Student: What is the target, and what are the starting sequences?

Tutor: It is a DUF3052 domain-containing protein from Dictyobacteraceae, possibly just one domain of it.

Target: MAINLLTKKLQMKSGQRVLLLNAPLGYLKNLEPLPEGVDPVSTPDGEFDFVQLFVKNLEELAEALPIALQAIKYDALFWIAYPKGGSKAGTDLHRDTLSQAVSEHNFSSVTLVSLDETWSAMRFRPTEQVGQ

Starting minibinder, 74 residues: NEELYRLLAEAQKIYDKYEEKGRKFDPEDYEKFKDLMKEFKKEFKKAEGLTDEEIFILKDALEDAENQLYFFGQ

Predicted starting complex, target first:
């Protein structure tokens, strides 16, 4: 397959600067073949067109969110991935708690997709760009 | 099995249009999306002879569509 369905689902495009924060081992393989000119990095260096942050719970979110927010270009693609299953999976993150926590930073949730059997990813935009 | 994939493809086309148009609400497309999901769930429940891989793909797609419907209706 010349087109990766997951990168399409995440709206990852050719030539984007991509940051993957706290990604689980092997996640990058799930994105192959990458769009042309995309070479994801795991350490912030300047601003990015696409940021995906993996967090297991609200504590990790609080620690890592400021780093992601400083790395994302205005209204670029911003995904936060979290474990499925809620309390049964040992996490206090689910659709509503994640949305609430990030809303305190003036970002609103706009999309939720499944990454695999373990992870969901929620897309966020600046609140002033949502709801009209 | 072909009907299941067709229903997903039609629903995805509607959501792709919604995203492409800057998430501008279209009540006709929203109702069509809902109808496609309703039919998909009905057909998926009745489906027989699906491989484990096919079941995984279809459940994953259904989850995505359920989430899309939630945000579409915002």
């Amino acid at each position: 397959m010349a087109i990766n369905l997951l990168t399409k689902k995440l709206q990852m495009k050719s030539g984007q600067r991509v940051l993957l924060l706290n990604a689980p081992l092997g996640y990058l393989k799930n994105l192959e073949p990458l769009p042309e000119g995309v070479d994801p990095v795991s350490t912030p260096d300047g601003e990015f067109d696409f940021v995906q942050l993996f967090v297991k719970n609200l504590e990790e979110l609080a620690e890592a969110l400021p780093i992601a927010l400083q790395a994302i270009k205005y209204d670029a693609l911003f995904w936060i991935a979290y474990p499925k299953g809620g309390s049964k999976a040992g996490t206090d993150l689910h659709r509503d708690t994640l949305s609430q926590a990030v809303s305190e930073h003036n970002f609103s949730s706009v999309t939720l997709v499944s990454l695999d059997e373990t992870w969901s990813a929620m897309r966020f935009r600046p609140t002033e760009q949502v709801g009209q | 099995n072909e009907e299941l994939y067709r229903l997903l493809a039609e629903a995805q086309k509607i959501y792709d249009k919604y995203e492409e148009k800057g998430r501008k609400f279209d009540p006709e497309d929203y109702e069509k999306f809902k109808d496609l999901m309703k039919e998909f769930k009905k057909e998926f429940k009745k489906a027989e002879g699906l491989t484990d891989e096919e079941i995984f793909i279809l459940k994953d797609a259904l989850e995505d569509a359920e989430n899309q419907l939630y945000f579409f209706g915002q």

Student: Where is the site?

Tutor: It covers the target's strand residues from Ser109 to Arg125, with nearby helices and loops contributing Lys9, Lys84 and Arg95, among others. Every structure and outcome here is computed, and none is confirmed by experiment. Each candidate carries mutations in the binder and is compared with the template, the best design so far.

Student: How does Glu63Lys + Phe71Leu fare against the starting design?

Tutor: It is predicted to fare worse. Both mutations lie in helix 3, one reversing a charge and the other removing an aromatic ring. Neither design can be placed reliably on the target, so contacts offer no explanation.

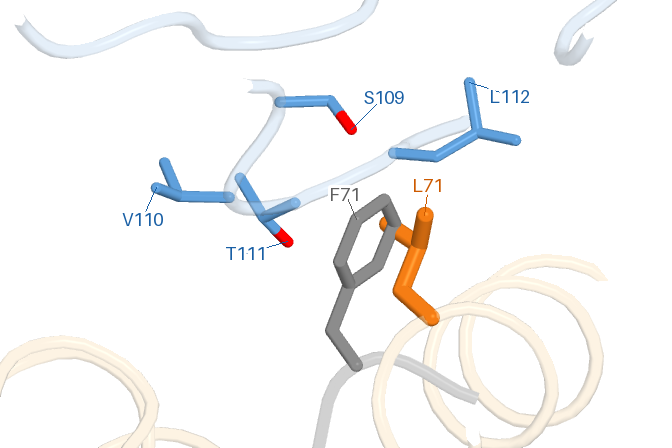
Phe71Leu near target Ser109, Val110, Thr111 and Leu112, with the old side chain gray, the new one orange and target residues blue. Throughout, dashed lines are the polar contacts of just the one model drawn; some don't hold up in repeat predictions, and the text doesn't count them.

Student: What's the verdict on Asp64Glu?

Tutor: Unfavorable: weaker predicted binding. This helix 3 acid keeps its charge and grows by one carbon, but the placement remains too uncertain to interpret. The starting design stays the template.

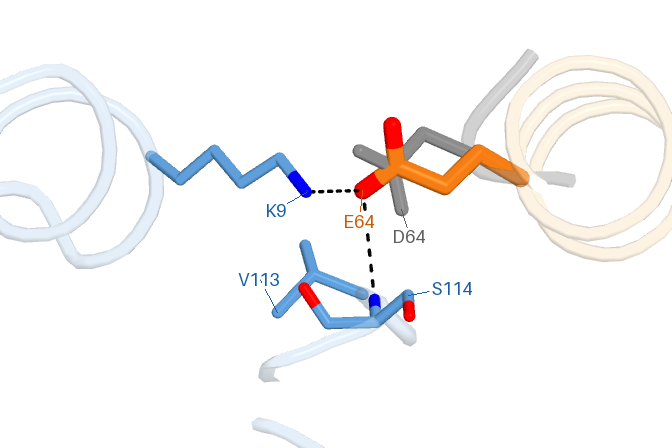
Asp64Glu near target Lys9, Val113 and Ser114.

Student: Should I prioritize Arg23His + Asp60Ser?

Tutor: Yes, predicted binding rises greatly, and a well-defined complex appears. His23, in a binder loop, rests against target Val110 and Arg125 and hydrogen bonds to the latter. Ser60, in helix 3, only grazes target Lys9. Removing an arginine beside the target's arginine may relieve repulsion, though this candidate cannot separate the two mutations. It becomes the template.

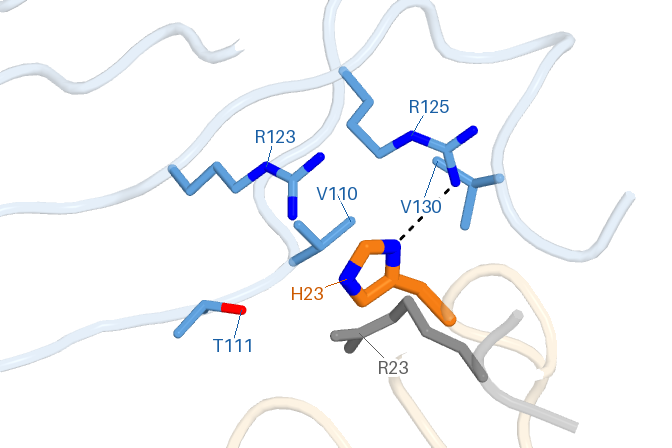
Arg23His with target Val110, Thr111, Arg123, Arg125 and Val130.

Student: How does Met37Arg + Glu53Lys compare with that template?

Tutor: It fares better in the prediction. Neither position, in helices 2 and 3 respectively, touches the target consistently before or after, so the effect is presumably indirect. Elsewhere, binder Gln12 now meets target Lys8, binder Ile57 meets target Leu5, and binder Ser60 hydrogen bonds to target Lys9. Both mutations carry forward.

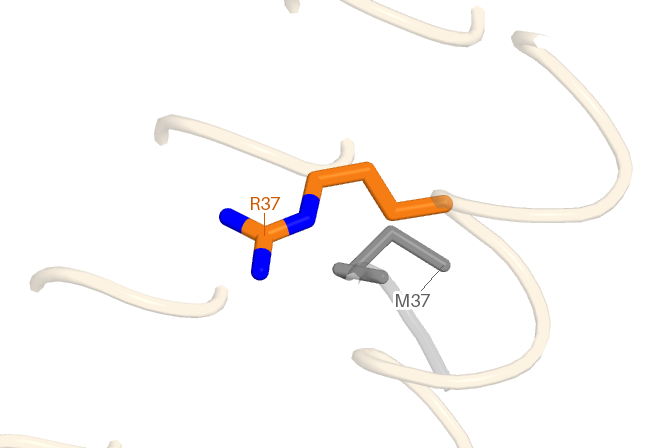
Met37Arg, with no target residue close enough to be drawn.

Student: What's the binding verdict on Gly22Tyr + Asn67Lys?

Tutor: Unfavorable: much weaker predicted binding. The binder's loop residue Gly22 hydrogen bonds through its backbone to target Arg125 and Gly131, while Asn67 in helix 3 lies against target Leu112. With both replaced, the binder has no dependable position. Tyrosine may crowd the close backbone approach, or lysine may be repelled by this basic site.

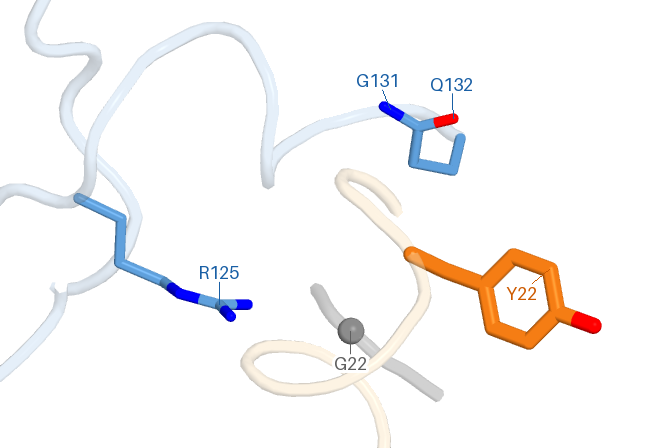
Gly22Tyr with target Arg125, Gly131 and Gln132.

Student: Is Glu63Arg + Asn67Lys worth prioritizing?

Tutor: No, predicted binding falls sharply. In the template, binder Glu63 forms a salt bridge with target Lys84 and touches Ser114. The candidate's docking is uncertain, plausibly because it trades that attraction for added positive charge near target Lys84 and Arg95.

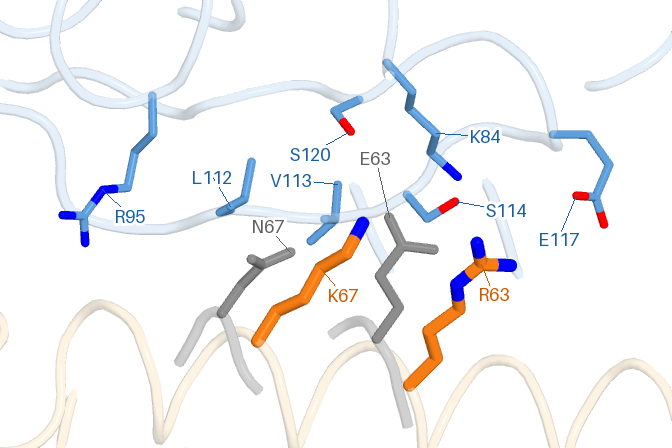
Glu63Arg + Asn67Lys with target Lys84, Arg95, Leu112 and Ser114.

Student: How does Ser60Ala + Asp64Tyr fare?

Tutor: Far worse, by prediction. Binder Asp64 pairs with the charge of target Lys9, sits against Val113 and hydrogen bonds to the backbone of Ser114. Tyrosine is bulky and uncharged, and alanine lacks the hydroxyl that Ser60 offers the same lysine. Either change could explain why no clear binding mode survives.

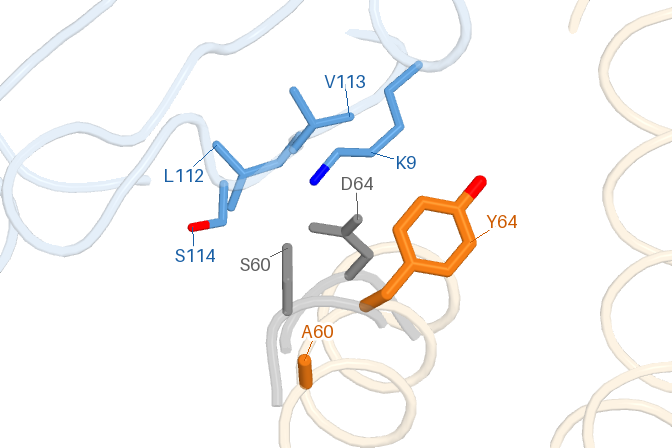
Ser60Ala + Asp64Tyr with target Lys9, Val113 and Ser114.

Student: What's the verdict on Glu63Met + Asp64Gln?

Tutor: Unfavorable: binding is expected to be much weaker, and the arrangement becomes unreliable. Both binder acids turn neutral, ruling out their salt bridges to target Lys84 and Lys9. Glutamine can still hydrogen bond, but that apparently cannot sustain this pairing.

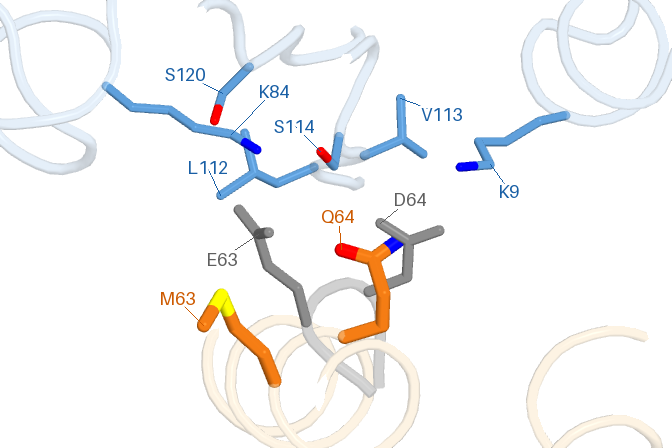
Glu63Met + Asp64Gln with target Lys9, Lys84, Val113 and Ser114.

Student: Should I put Phe56Met + Asp64Glu high on my list?

Tutor: No, modelled binding drops steeply. In helix 3, Phe56 leans on target Asp116, whereas methionine finds no lasting partner. Glu64 keeps the salt bridge to target Lys9 but loses Val113 and the Ser114 backbone. Binder Tyr15 gains a hydrogen bond to target Thr111, while binder Gln12, Ile57 and Ser60 lose their contacts. Since Asp64Glu alone also hurt the starting design, length probably matters there as well as charge.

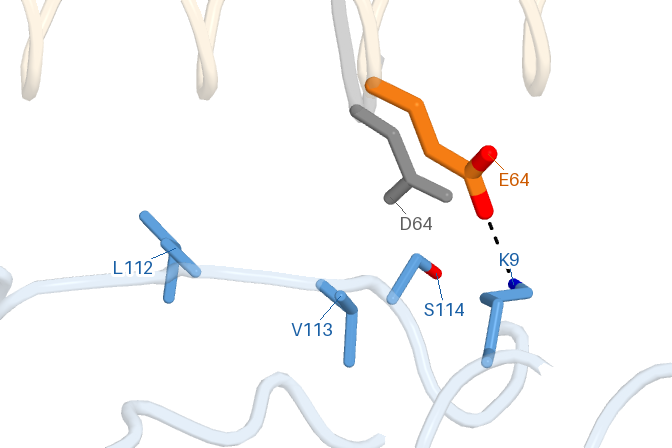
Asp64Glu with target Lys9, Leu112, Val113 and Ser114.

Student: How does Tyr70Asp do against the template?

Tutor: It is predicted to do worse. Tyr70, in helix 3, lies along target Arg95 and hydrogen bonds to Asp96. Aspartate keeps touching Arg95 and adds a salt bridge, but loses the Asp96 bond. Binder Tyr15 again bonds to target Thr111, and binder Gln12 leaves target Lys8. The new charge pair seems a poor trade for tyrosine's ring and hydroxyl, especially with a target acid nearby.

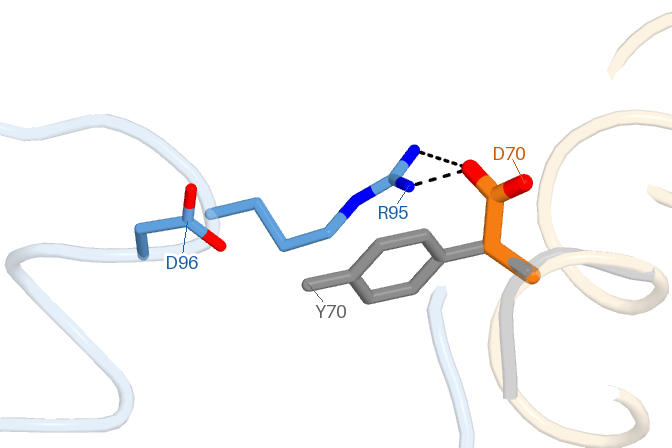
Tyr70Asp with target Arg95 and Asp96.

Student: What's the binding verdict on Asn67Ala + Phe71Met?

Tutor: Unfavorable: far weaker computed binding. Binder Phe71 spreads across the target's strand from Ser109 to Leu112, and Asn67 also covers Leu112. After the mutations, the model cannot settle on a placement. A flexible methionine and a tiny alanine probably cover that surface poorly, though their shares are unknown.

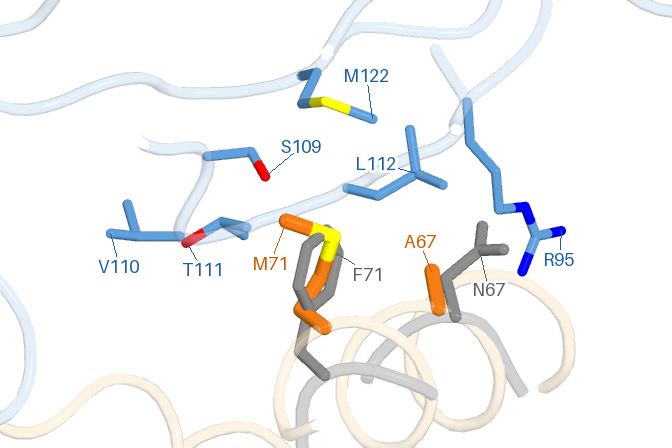
Asn67Ala + Phe71Met with target Arg95, Ser109, Val110, Thr111, Leu112 and Met122.

Student: Should I prioritize Glu19Val?

Tutor: No, predicted binding falls. Glu19, in helix 1, hydrogen bonds to target Gln11 and forms a salt bridge with Arg123. Valine can do neither, and merely brushes those residues and Thr111. The binder shifts, and its Gln12, Tyr18 and Gly22 lose their contacts with target Lys8, Val110 and Arg125, respectively. This suggests that the glutamate helps align its neighbors.

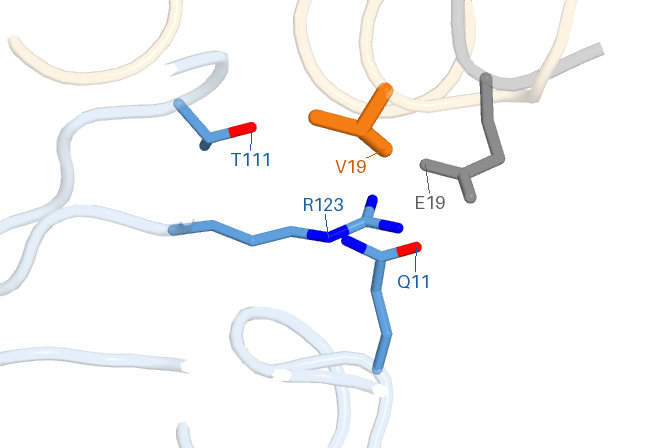
Glu19Val with target Gln11, Thr111 and Arg123.

Student: How does Glu63Asp + Asn67Asp fare?

Tutor: It is predicted to fare far worse, with no trustworthy docking. The shorter acid at 63 may fail to reach target Lys84, or a charge at 67 may sit badly against target Leu112. Adding negative charge is evidently no guarantee, even at a basic site.

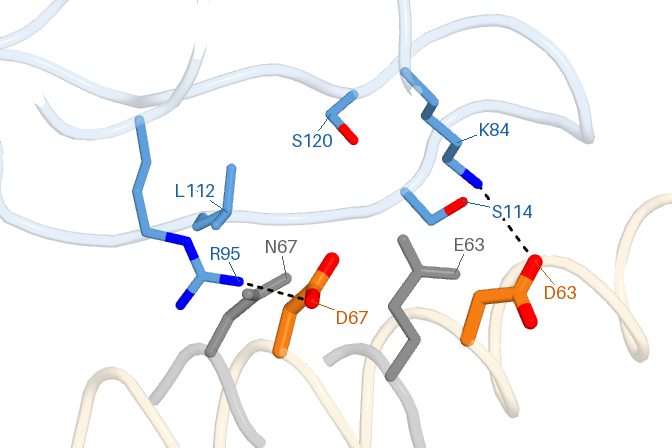
Glu63Asp + Asn67Asp with target Lys84, Arg95, Leu112 and Ser114.

Student: And the verdict on Tyr70Gln + Phe71Asn?

Tutor: Unfavorable: much weaker predicted binding. The binder's rings against target Arg95 and the Ser109 to Leu112 strand become smaller, polar amides, and the complex is no longer well defined. The likely cost is lost aromatic surface, consistent with the other candidates that replace either ring.

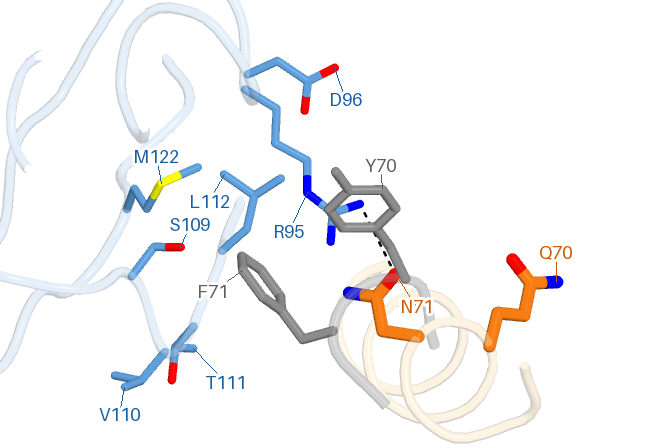
Tyr70Gln + Phe71Asn with target Arg95, Asp96, Val110, Leu112 and Met122.

Student: Does Tyr18Met + Glu63Leu deserve priority?

Tutor: No, expected binding falls a long way. Tyr18, in helix 1, hydrogen bonds to the backbone of target Val110, and methionine has no hydroxyl for that job. Leucine cannot form the salt bridge with target Lys84. The binder's position becomes uncertain, and either loss could be responsible.

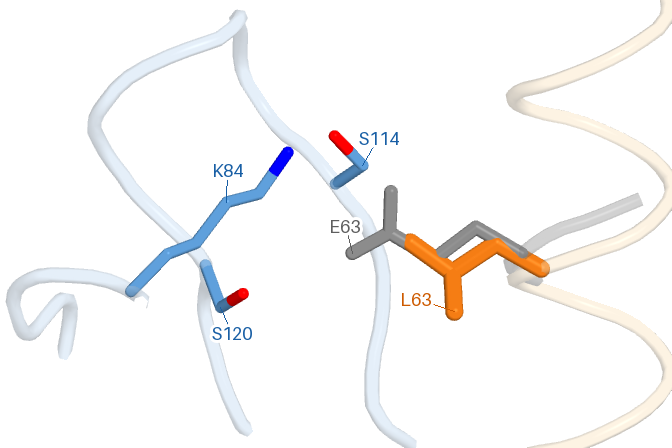
Glu63Leu with target Lys84, Ser114 and Ser120.

Student: How does His23Arg fare against the template?

Tutor: Far worse, in the prediction. Restoring the original arginine replaces the ring that nestles against target Val110 and Arg125, and the binder can no longer be placed with confidence. Binder Ser60 is still present, so this isolates the importance of His23. A compact, mostly neutral ring probably suits the target's arginine better than another long, positive side chain.

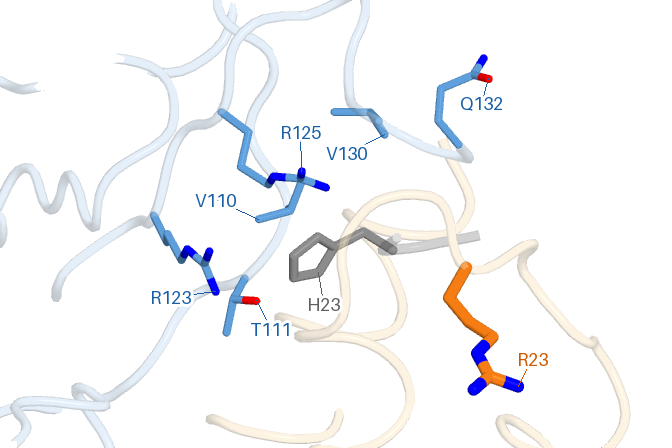
His23Arg laid onto the template's pose, with target Val110, Arg123, Arg125 and Val130.

Student: What's the binding verdict on Ile14Ala?

Tutor: Favorable: stronger predicted binding. Neither side chain at this helix 1 position keeps contact with the target. Elsewhere, binder Asn67 gains a hydrogen bond to target Arg95 and binder Gln68 gains one to the backbone of target Val110, while binder Glu63 stops touching target Ser114. The smaller residue may let the binder's helices settle differently. This becomes the template.

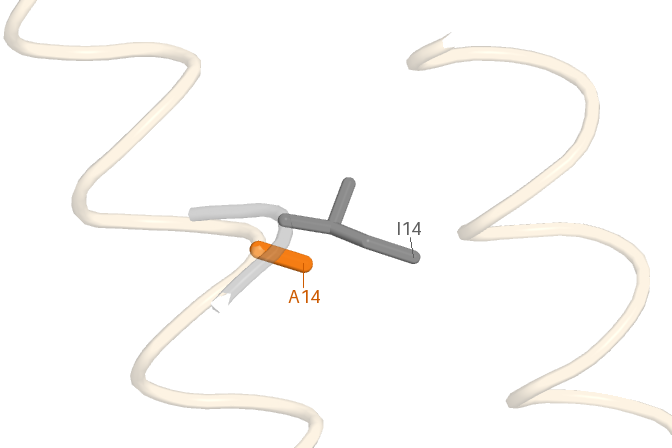
Ile14Ala, with no target residue near enough to be drawn.

Student: Should I prioritize Tyr15Ser?

Tutor: No, predicted binding falls. Tyr15, in helix 1, only skims target Thr111, and serine makes no consistent contact. So faint a contact hardly explains the result; the ring may also support the binder's own structure.

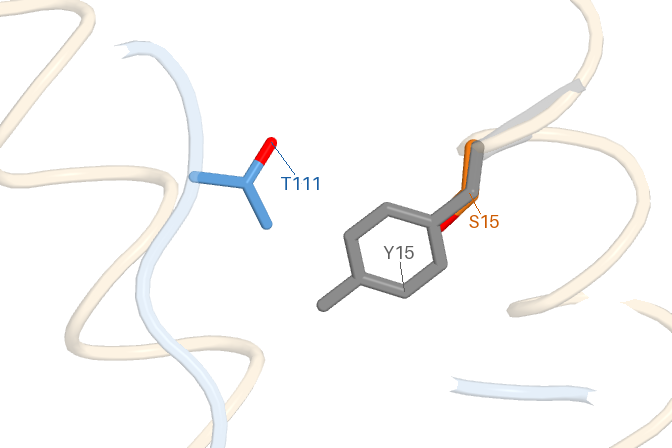
Tyr15Ser with target Thr111.

Student: Which design comes out best overall?

Tutor: The one carrying Ile14Ala + Arg23His + Met37Arg + Glu53Lys + Asp60Ser. It is predicted to bind far better than the start, with a confidently modelled interface.

Final sequence: NEELYRLLAEAQKAYDKYEEKGHKFDPEDYEKFKDLRKEFKKEFKKAEGLTDKEIFILKSALEDAENQLYFFGQ

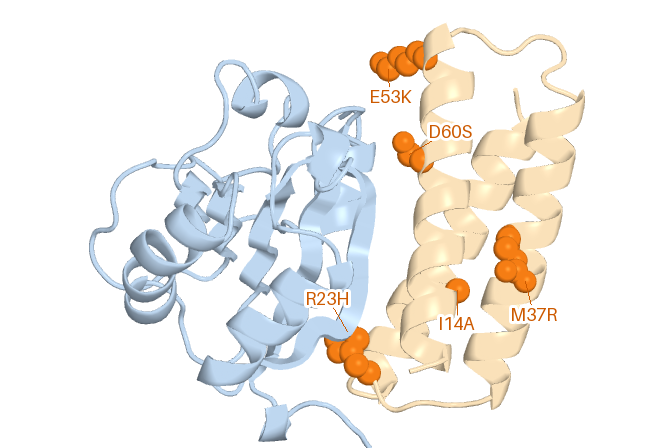
The whole final complex, with the target pale blue, the binder pale orange and side chains that differ from the start as orange spheres.

Student: So what does this target want from a binder?

Tutor: The predictions favor well-placed acids facing its basic residues: binder Glu19 for target Arg123, Glu63 for Lys84, and the short Asp64 for Lys9 and the Ser114 backbone. They also favor rings: binder His23 against target Val110 and Arg125, Tyr70 against Arg95 and Asp96, and Phe71 across the central strand and Met122.

Around these, binder Tyr18 and Gln68 hydrogen bond to the backbone of target Val110, Gly22 allows a close backbone approach, Asn67 offers a neutral amide beside target Arg95 and Leu112, and Phe56 covers target Asp116 and Glu117. Support is clearest for binder positions 19, 23, 64 and 70, which have single mutations behind them; the rest relies on paired mutations or contacts alone.

The predictions argue against arginine at 23, valine at 19, and shrinking Tyr15 or Tyr70. With less certainty about each position's share, they also disfavor bulk at 22, charge at 67, losing the ring at 71, and neutralizing, reversing or resizing the acids at 63 and 64.